A methionine near the end of a helix is the most distinctive feature of this site: a long, flexible, nonpolar side chain with a leucine just before it and a lysine and a histidine just after. The target is ribosome-binding factor A from the Parcubacteria group, a protein that helps mature the small ribosomal subunit. The binder is a nanobody, a single antibody domain that usually grips its target through three loops, CDR1, CDR2 and CDR3.

Target sequence: MDEKRIQRIQNTIQNELGRIIQEEFDIPPKTLISITKVEISPDKQNANIYVSIFPDEKRDHTIDLLKKGAGYLKSFLEKRIRMHPIPKLHFTYDKTIAQTSRVYALMKHRDTKKSNA
Starting binder sequence: DVQLVESGGGLVHPGGSLRLSCAASGRTSSIYAMGWFRQAPGKDREFVAAIRWSDGSTYYADSVQGRFTISRDNDKNSVYLQMNSLKPEDTAVYYCAAIFAVKNPGYRHGVAYWGRGTQVTVSS

Predicted complex (target, then binder):
Amino acid sequence: MDEKRIQRIQNTIQNELGRIIQEEFDIPPKTLISITKVEISPDKQNANIYVSIFPDEKRDHTIDLLKKGAGYLKSFLEKRIRMHPIPKLHFTYDKTIAQTSRVYALMKHRDTKKSNA
Amino acid sequence: DVQLVESGGGLVHPGGSLRLSCAASGRTSSIYAMGWFRQAPGKDREFVAAIRWSDGSTYYADSVQGRFTISRDNDKNSVYLQMNSLKPEDTAVYYCAAIFAVKNPGYRHGVAYWGRGTQVTVSS
Repeated sequence: MDEKRIQRIQNTIQNELGRIIQEEFDIPPKTLISITKVEISPDKQNANIYVSIFPDEKRDHTIDLLKKGAGYLKSFLEKRIRMHPIPKLHFTYDKTIAQTSRVYALMKHRDTKKSNA
Repeated sequence: DVQLVESGGGLVHPGGSLRLSCAASGRTSSIYAMGWFRQAPGKDREFVAAIRWSDGSTYYADSVQGRFTISRDNDKNSVYLQMNSLKPEDTAVYYCAAIFAVKNPGYRHGVAYWGRGTQVTVSS
């Protein structure tokens, strides 16, 4: 498999897995997940899925949920991608994305001026 | 599925201006927010600015407040970053980001996607 084909497969997994997480996964409240990178092993049996998680206090719990749900997420990926076989998913935290309260504010409410309504 | 394409980067002298653009295509109906992060060599990728799609609320990093302005074009699913009074420390690869809301009720949460980035260099 040439380098351009591998890159297209990694991009496809990144996009489709992001959608599967959005639609089918119980993301913890007040949590933003981003898939920053997908690396497929040379034997195509494993995929490293790098994720960033906001805010930082949600990191360890969210990574644990993703790891425990890896088989579940893989099963949805198998339905969306015509790749055979779909690699085993390994989730790794991507610490290169700096934490900021501004990103967290985006996730809290549509209108922060209202009282808790 | 969803694709983010950045443009508008380049080389500019200190005090100059640049305007970055990012167009989202593909599955865009669930966009909750769009914005910009940047990454200088050897540094972590840091938040720059974002705009919430529902109400147009804007958010800026302290380092760019007053110098950068984010805006949107809902019809084109596009976001723009007007960067004025540029400084050498603004030199970075600028990444477009799009945040998609999760459909489940309750607290706001979501998934973010990244573009490939555009280089901005501020140099004498």

The methionine is M107 of the target, and its neighbors are L106, K108 and H109. Around them the site takes in a strand from T31 to T36, a loop from F25 to K30, and part of a second helix that includes G18, R19 and Q22. It is a mixed surface, with nonpolar patches set among positive charges. Residues are numbered in order along each chain, not by an antibody scheme. Every structure and every verdict on binding below comes from computation; nothing has been measured. The starting design has no pose that the model holds with confidence.

## Trial 1: R108->I

Binder residue R108 sits in CDR3. If this long, positively charged side chain becomes a branched, nonpolar isoleucine, does the design improve?

It does not: the edited design is expected to be a weaker binder than the start, and R108 stays. The contacts cannot say why. Neither the arginine nor the isoleucine version has a trusted pose, so there is no reliable interface to compare.

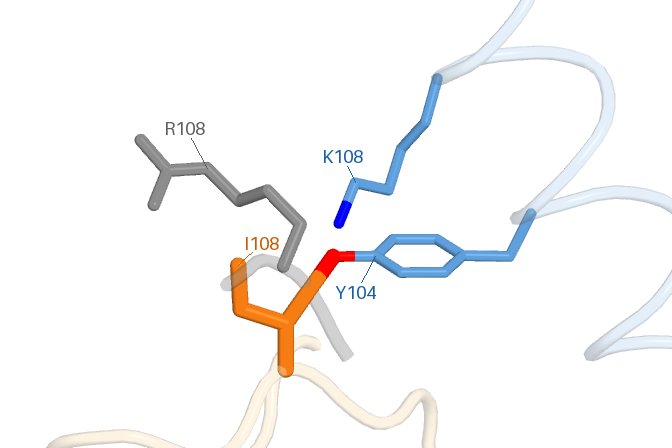
Close-up of the edit R108->I, with the old side chain in gray, the new one in orange and the target's Y104 and K108 in blue; the old binder is laid onto the new pose. Only one of the repeated predictions is pictured each time, with dashes for its possible hydrogen bonds; only those that persist from model to model count as bonds in the text.

## Trial 2: A50->M

Binder residue A50 lies in CDR2 and carries only a small methyl group. What happens when it becomes methionine, which is much longer but still nonpolar?

The edit is predicted to stabilize the complex by a large margin, and it is carried forward into the best design so far. Before it, A50 has no dependable contacts to describe, because the pose itself is uncertain. After it, the model has a confident pose in which M50 packs against the target's L106. A likely reason is that the longer nonpolar side chain offers the leucine a surface that alanine is too small to provide.

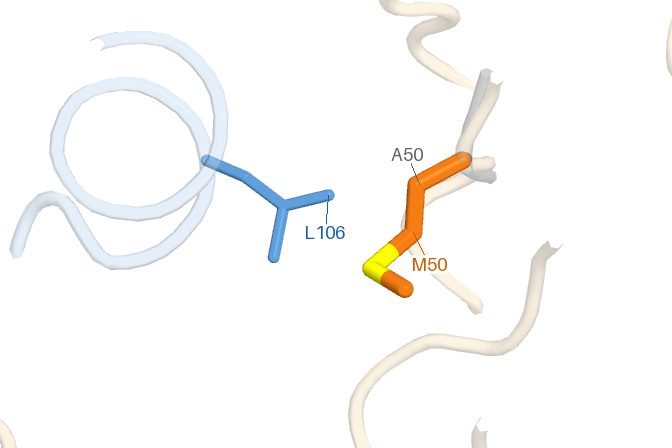
Close-up of the edit A50->M, with the target's L106 drawn.

## Trial 3: I99->L

Binder residue I99 is in CDR3. Leucine has the same number of atoms and is just as nonpolar, with its branch one carbon further out. Is the swap harmless?

Far from it. The leucine version is expected to be a much weaker binder, so the best design so far keeps I99. That isoleucine packs against the target's L32 and M107; with L99, the confident pose is gone. Since both side chains are nonpolar and equal in size, the difference may lie in their shape, though the contacts do not prove it.

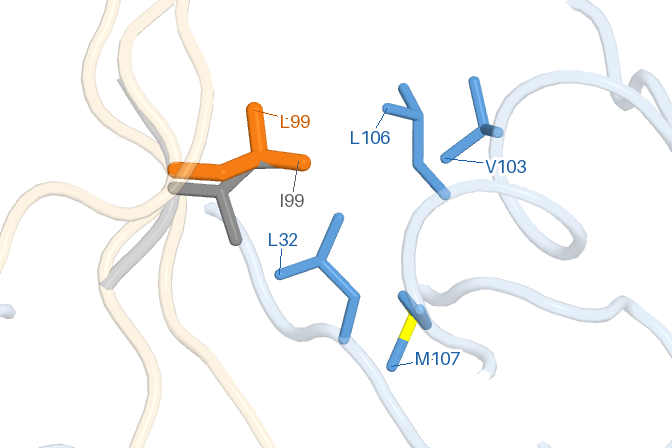
Close-up of the edit I99->L, with the target's L32, V103, L106 and M107 drawn.

## Trial 4: R108->T

R108 of the binder can now be examined in a confident pose. Can the short, uncharged side chain of threonine take its place?

Threonine here is predicted to destabilize the complex severely, and the edit is dropped. In the best design so far, R108 does several jobs. Its backbone hydrogen-bonds with the backbone of the target's K30, while its side chain hydrogen-bonds to the backbone of K108 and packs against M107, K108 and H109. With T108 there is no pose left to trust. Threonine is probably too short to cover the ground that arginine covers.

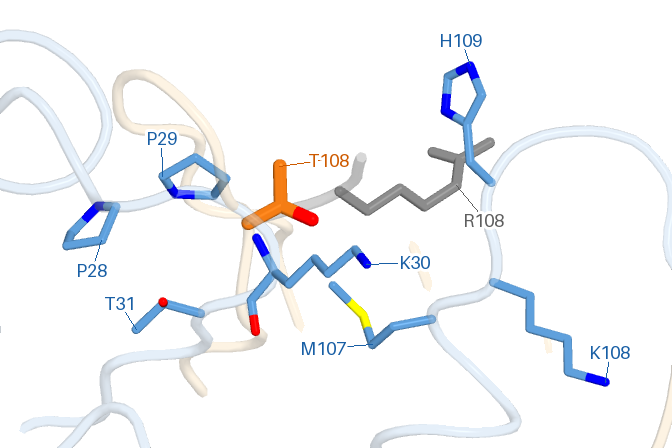
Close-up of the edit R108->T, with the target's P28, P29, K30, T31, M107, K108 and H109 drawn and the variant laid onto the earlier design's pose.

## Trial 5: I99->P

Back at I99 of the binder, the replacement is now proline, whose side chain closes into a rigid ring with the backbone. Does the loop accept it?

The model says no, and strongly: this version is expected to be a far weaker binder, and I99 remains. The isoleucine's packing on the target's L32 and M107 has no reliable counterpart, because P99 leaves the complex without a confident pose. Proline is both stiffer and smaller than isoleucine, and either property could be to blame.

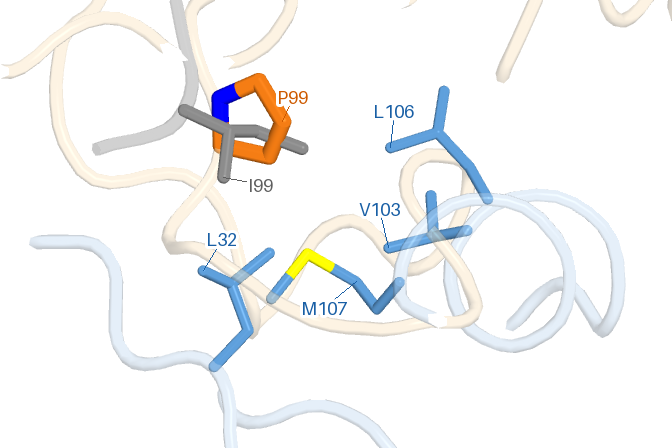
Close-up of the edit I99->P, with the target's L32, V103, L106 and M107 drawn and the variant laid onto the earlier design's pose.

## Trial 6: Y59->F

Binder residue Y59 is in CDR2. Changing it to phenylalanine keeps the aromatic ring and removes a single hydroxyl group. How much can that matter?

A great deal, according to the prediction, which has the edit destabilizing the complex by a wide margin. The best design so far is unchanged. In it, Y59 packs on the target's A105 and L106; with F59, no confident pose remains. The contacts do not explain this, since phenylalanine should also be able to pack there and the hydroxyl has no listed hydrogen bond to the target.

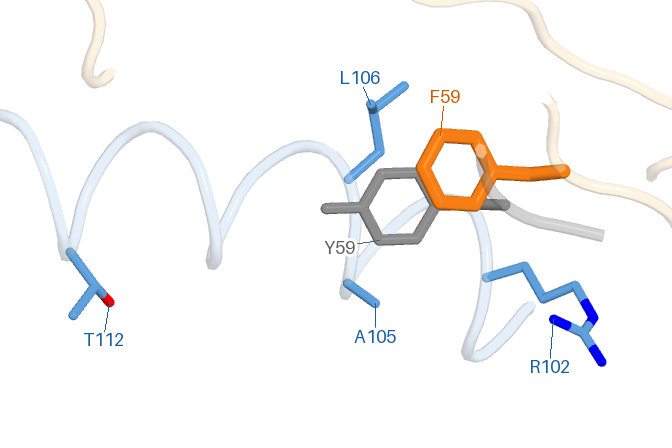
Close-up of the edit Y59->F, with the target's R102, A105, L106 and T112 drawn.

## Trial 7: Y32->E

Binder residue Y32 sits in CDR1. Would a negatively charged glutamate serve as well as this large aromatic side chain?

Glutamate is expected to make a much weaker binder, and it is not kept. Y32 uses its side chain to hydrogen-bond to the backbone of the target's L106, and it also packs on L106 and M107. The E32 version has no pose the model trusts. A charged side chain is probably a poor partner for two nonpolar residues that the tyrosine ring can cover.

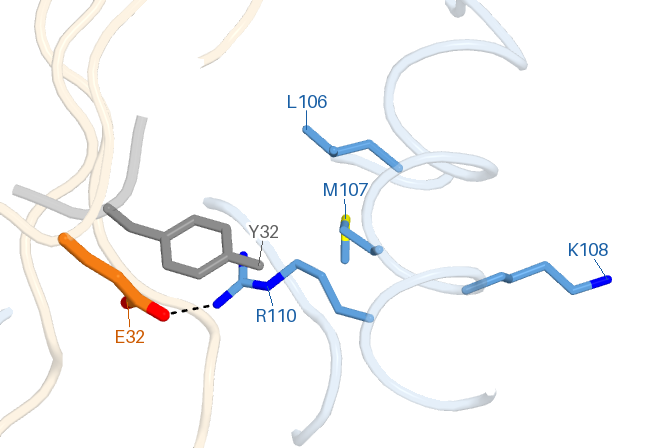
Close-up of the edit Y32->E, with the target's L106, M107, K108 and R110 drawn.

## Trial 8: R108->K

At binder position 108, lysine keeps the positive charge and much of the length of arginine. Is that enough?

It seems to be: the predicted binding is about the same, and with no gain to carry forward, R108 stays in the best design so far. The contacts do thin out. Arginine's hydrogen bonds with K30 and K108 of the target are no longer listed, nor is its packing on K108 and H109, but K108 of the binder still packs on the target's M107. One reading is that a long, positively charged side chain matters more here than the full set of arginine's contacts.

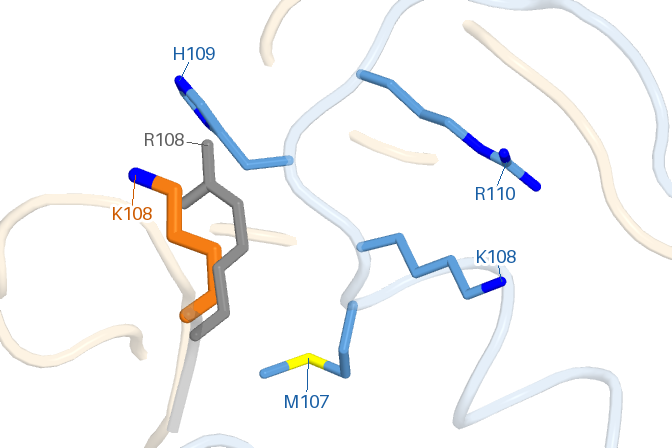
Close-up of the edit R108->K, with the target's M107, K108, H109 and R110 drawn.

## Trial 9: H109->G

Next along CDR3 is H109 of the binder. Glycine removes its side chain altogether. What does the design lose?

Almost nothing, by the model's reckoning: the two versions are expected to bind about equally well, and the best design so far keeps its histidine. H109 packs on the target's I27 and T31. G109 only grazes those two, along with P28 and K30. The histidine's packing therefore appears to contribute little to the prediction.

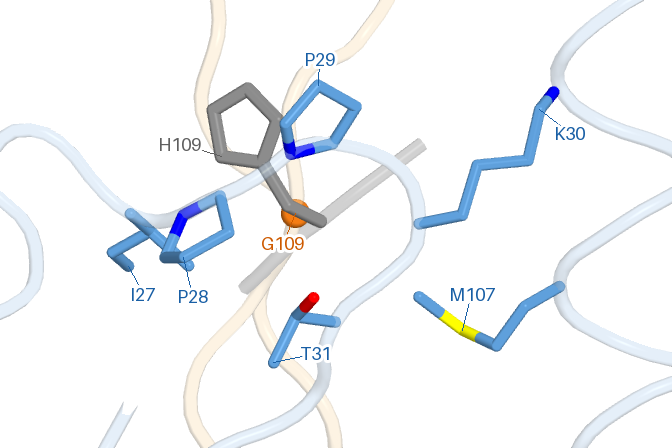
Close-up of the edit H109->G, with the target's I27, P28, P29, K30, T31 and M107 drawn.

## Trial 10: H109->L

If histidine adds little at binder position 109, might a nonpolar leucine do more?

Leucine is predicted to destabilize the complex, so H109 stays. The new side chain packs on the target's M107 instead of I27 and T31. Other contacts shift too: binder residues Y32 and I99 lose their packing on M107, and R27 loses its hydrogen bond to the target's Q22, while the backbone of A101 gains one to Q22. Leucine may be competing for a methionine that the binder already covers.

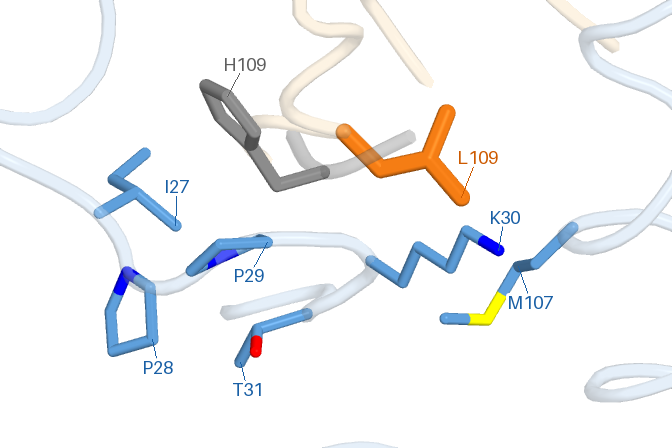
Close-up of the edit H109->L, with the target's I27, P28, P29, K30, T31 and M107 drawn.

## Trial 11: Y107->N

Binder residue Y107, also in CDR3, is aromatic. Asparagine is smaller, polar and has no ring. Does the position tolerate it?

Not well. The asparagine version is expected to be a weaker binder and is set aside. Y107 packs on the target's P29, whereas N107 hardly meets it. Nearby, R108 of the binder gains a salt bridge with the target's D111 but gives up its packing on M107 and H109. The missing aromatic ring is a plausible cause, and the new salt bridge evidently does not make up the difference in the prediction.

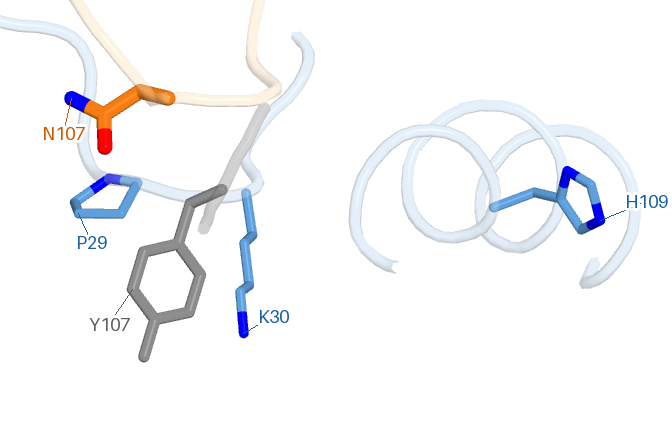
Close-up of the edit Y107->N, with the target's P29, K30 and H109 drawn.

## Trial 12: R108->E

Glutamate reverses the charge at binder position 108. With K30 and K108 of the target close by, could a negative side chain be welcome?

The model gives a firm no: the edit is predicted to destabilize the complex strongly, and R108 is retained. Its backbone hydrogen bond with K30, its side-chain hydrogen bond to the backbone of K108, and its packing on M107, K108 and H109 have no trusted replacement, because E108 yields no confident pose. Simple attraction between opposite charges would suggest otherwise, so the contacts leave this result unexplained.

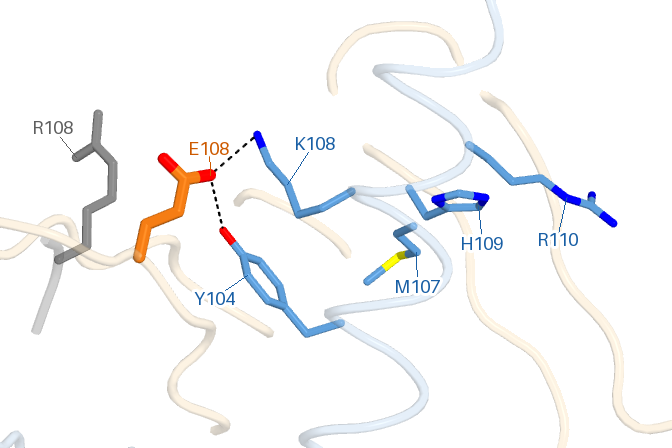
Close-up of the edit R108->E, with the target's Y104, M107, K108, H109 and R110 drawn.

## Trial 13: G110->Y

Binder residue G110 lies in CDR3 and has no side chain. Is there room, and a use, for a large aromatic one?

There appears to be both. Tyrosine is expected to make a stronger binder, and the edit joins the best design so far. The backbone hydrogen bonds with T31 and I33 of the target are present before and after. What Y110 adds is packing on the target's L32 and M107, while binder residues Y32, I99 and R108 lose their own packing on M107. The likely benefit is a broad aromatic surface against nonpolar side chains, where glycine offers none.

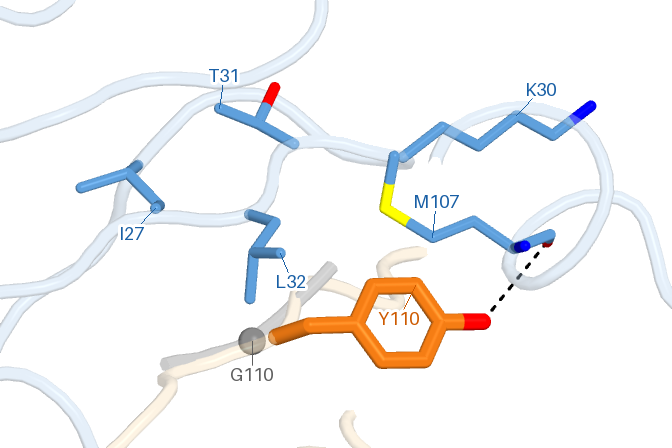
Close-up of the edit G110->Y, with the target's I27, K30, T31, L32 and M107 drawn.

## Trial 14: Y107->H

Y107 of the binder is tested again, this time with histidine, which is smaller and more polar than tyrosine but still aromatic. Does it hold up?

It holds level: no real change in binding is predicted, and Y107 stays. Tyrosine's packing on the target's P29 fades to a light touch with H107, while the binder's D1 gains a salt bridge with the target's R19. Keeping an aromatic ring may be what separates histidine from asparagine here, although the new salt bridge could also be offsetting a loss.

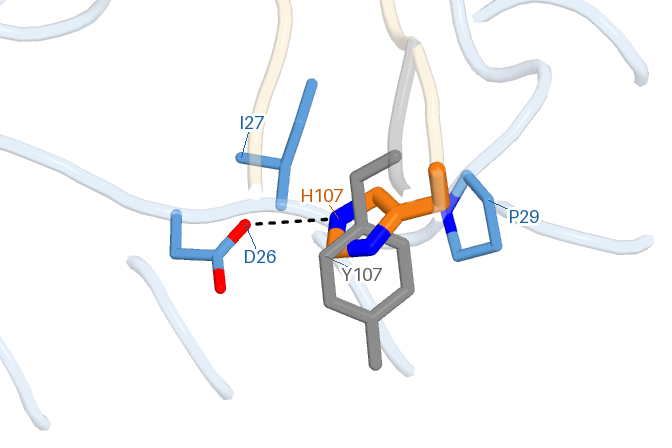
Close-up of the edit Y107->H, with the target's D26, I27 and P29 drawn.

## Trial 15: F100->E

Binder residue F100 is a nonpolar aromatic in CDR3. Can it be exchanged for a charged glutamate?

That exchange is expected to produce a far weaker binder, and F100 is kept. The size of the drop is surprising, because F100 makes only slight contact with the target's Q22. With E100 the confident pose disappears. So small a contact does not account for so large an effect, and the reason remains open.

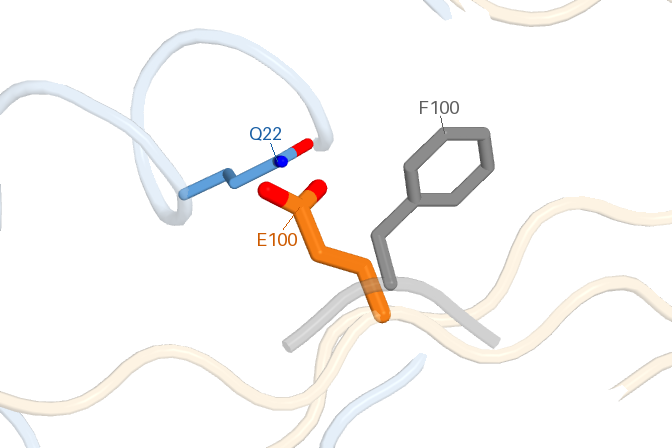
Close-up of the edit F100->E, with the target's Q22 drawn and the variant laid onto the earlier design's pose.

## Trial 16: H109->F

Binder position 109 comes up once more, now beside Y110. Phenylalanine is nonpolar like leucine, but aromatic and larger. Which way does it go?

Phenylalanine is predicted to stabilize the complex, and it enters the best design so far. H109 packs on the target's I27, and F109 does the same. The binder's D1 also gains a salt bridge with the target's R19. A larger nonpolar ring probably suits the isoleucine better than histidine does, but the salt bridge may share the credit.

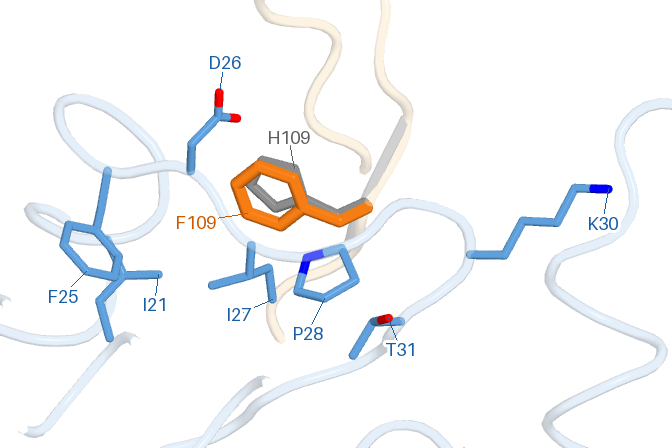
Close-up of the edit H109->F, with the target's I21, F25, D26, I27, P28, K30 and T31 drawn.

## The overall best

The best design overall carries A50->M, G110->Y and H109->F, and is expected to be a far stronger binder than the start.

Final binder sequence: DVQLVESGGGLVHPGGSLRLSCAASGRTSSIYAMGWFRQAPGKDREFVAMIRWSDGSTYYADSVQGRFTISRDNDKNSVYLQMNSLKPEDTAVYYCAAIFAVKNPGYRFYVAYWGRGTQVTVSS

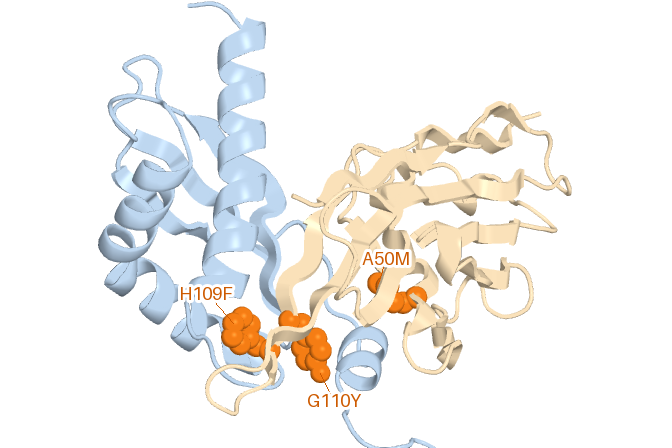
The whole final complex, with the target in pale blue, the binder in pale orange and the side chains that differ from the start shown as orange spheres.

## What this target wants from a binder

The predictions favor a binder that covers the nonpolar patch around the target's L106, M107 and L32. At binder position 50, a long nonpolar side chain is favored over a small one. Y32 and Y59 also meet L106 and are best left as tyrosines: glutamate fails at the first, and even phenylalanine fails at the second, for reasons the contacts do not show. I99 faces L32, and neither leucine nor proline replaces it.

Along the target's loop and strand, CDR3 does most of the work. Position 110 favors a large aromatic side chain, with backbone hydrogen bonds to T31 and I33 kept intact. Position 109 favors phenylalanine near I27; glycine and histidine come out about equal, and leucine worse, though those comparisons precede Y110. Position 107 favors an aromatic ring near P29, with tyrosine and histidine about level and asparagine worse. Position 108 calls for a long, positive side chain, either arginine or lysine. Threonine and glutamate are strongly disfavored there, and isoleucine also ranks lower, though it was tried only without a trusted pose.

F100 should stay, since glutamate is heavily penalized there despite the slight contact. At the edges of the final model, the binder's D1 forms a salt bridge with the target's R19, D62 forms one with R102, and W114 hydrogen-bonds to S34. No edit tests these three, so keeping them is a cautious choice, not a demonstrated need.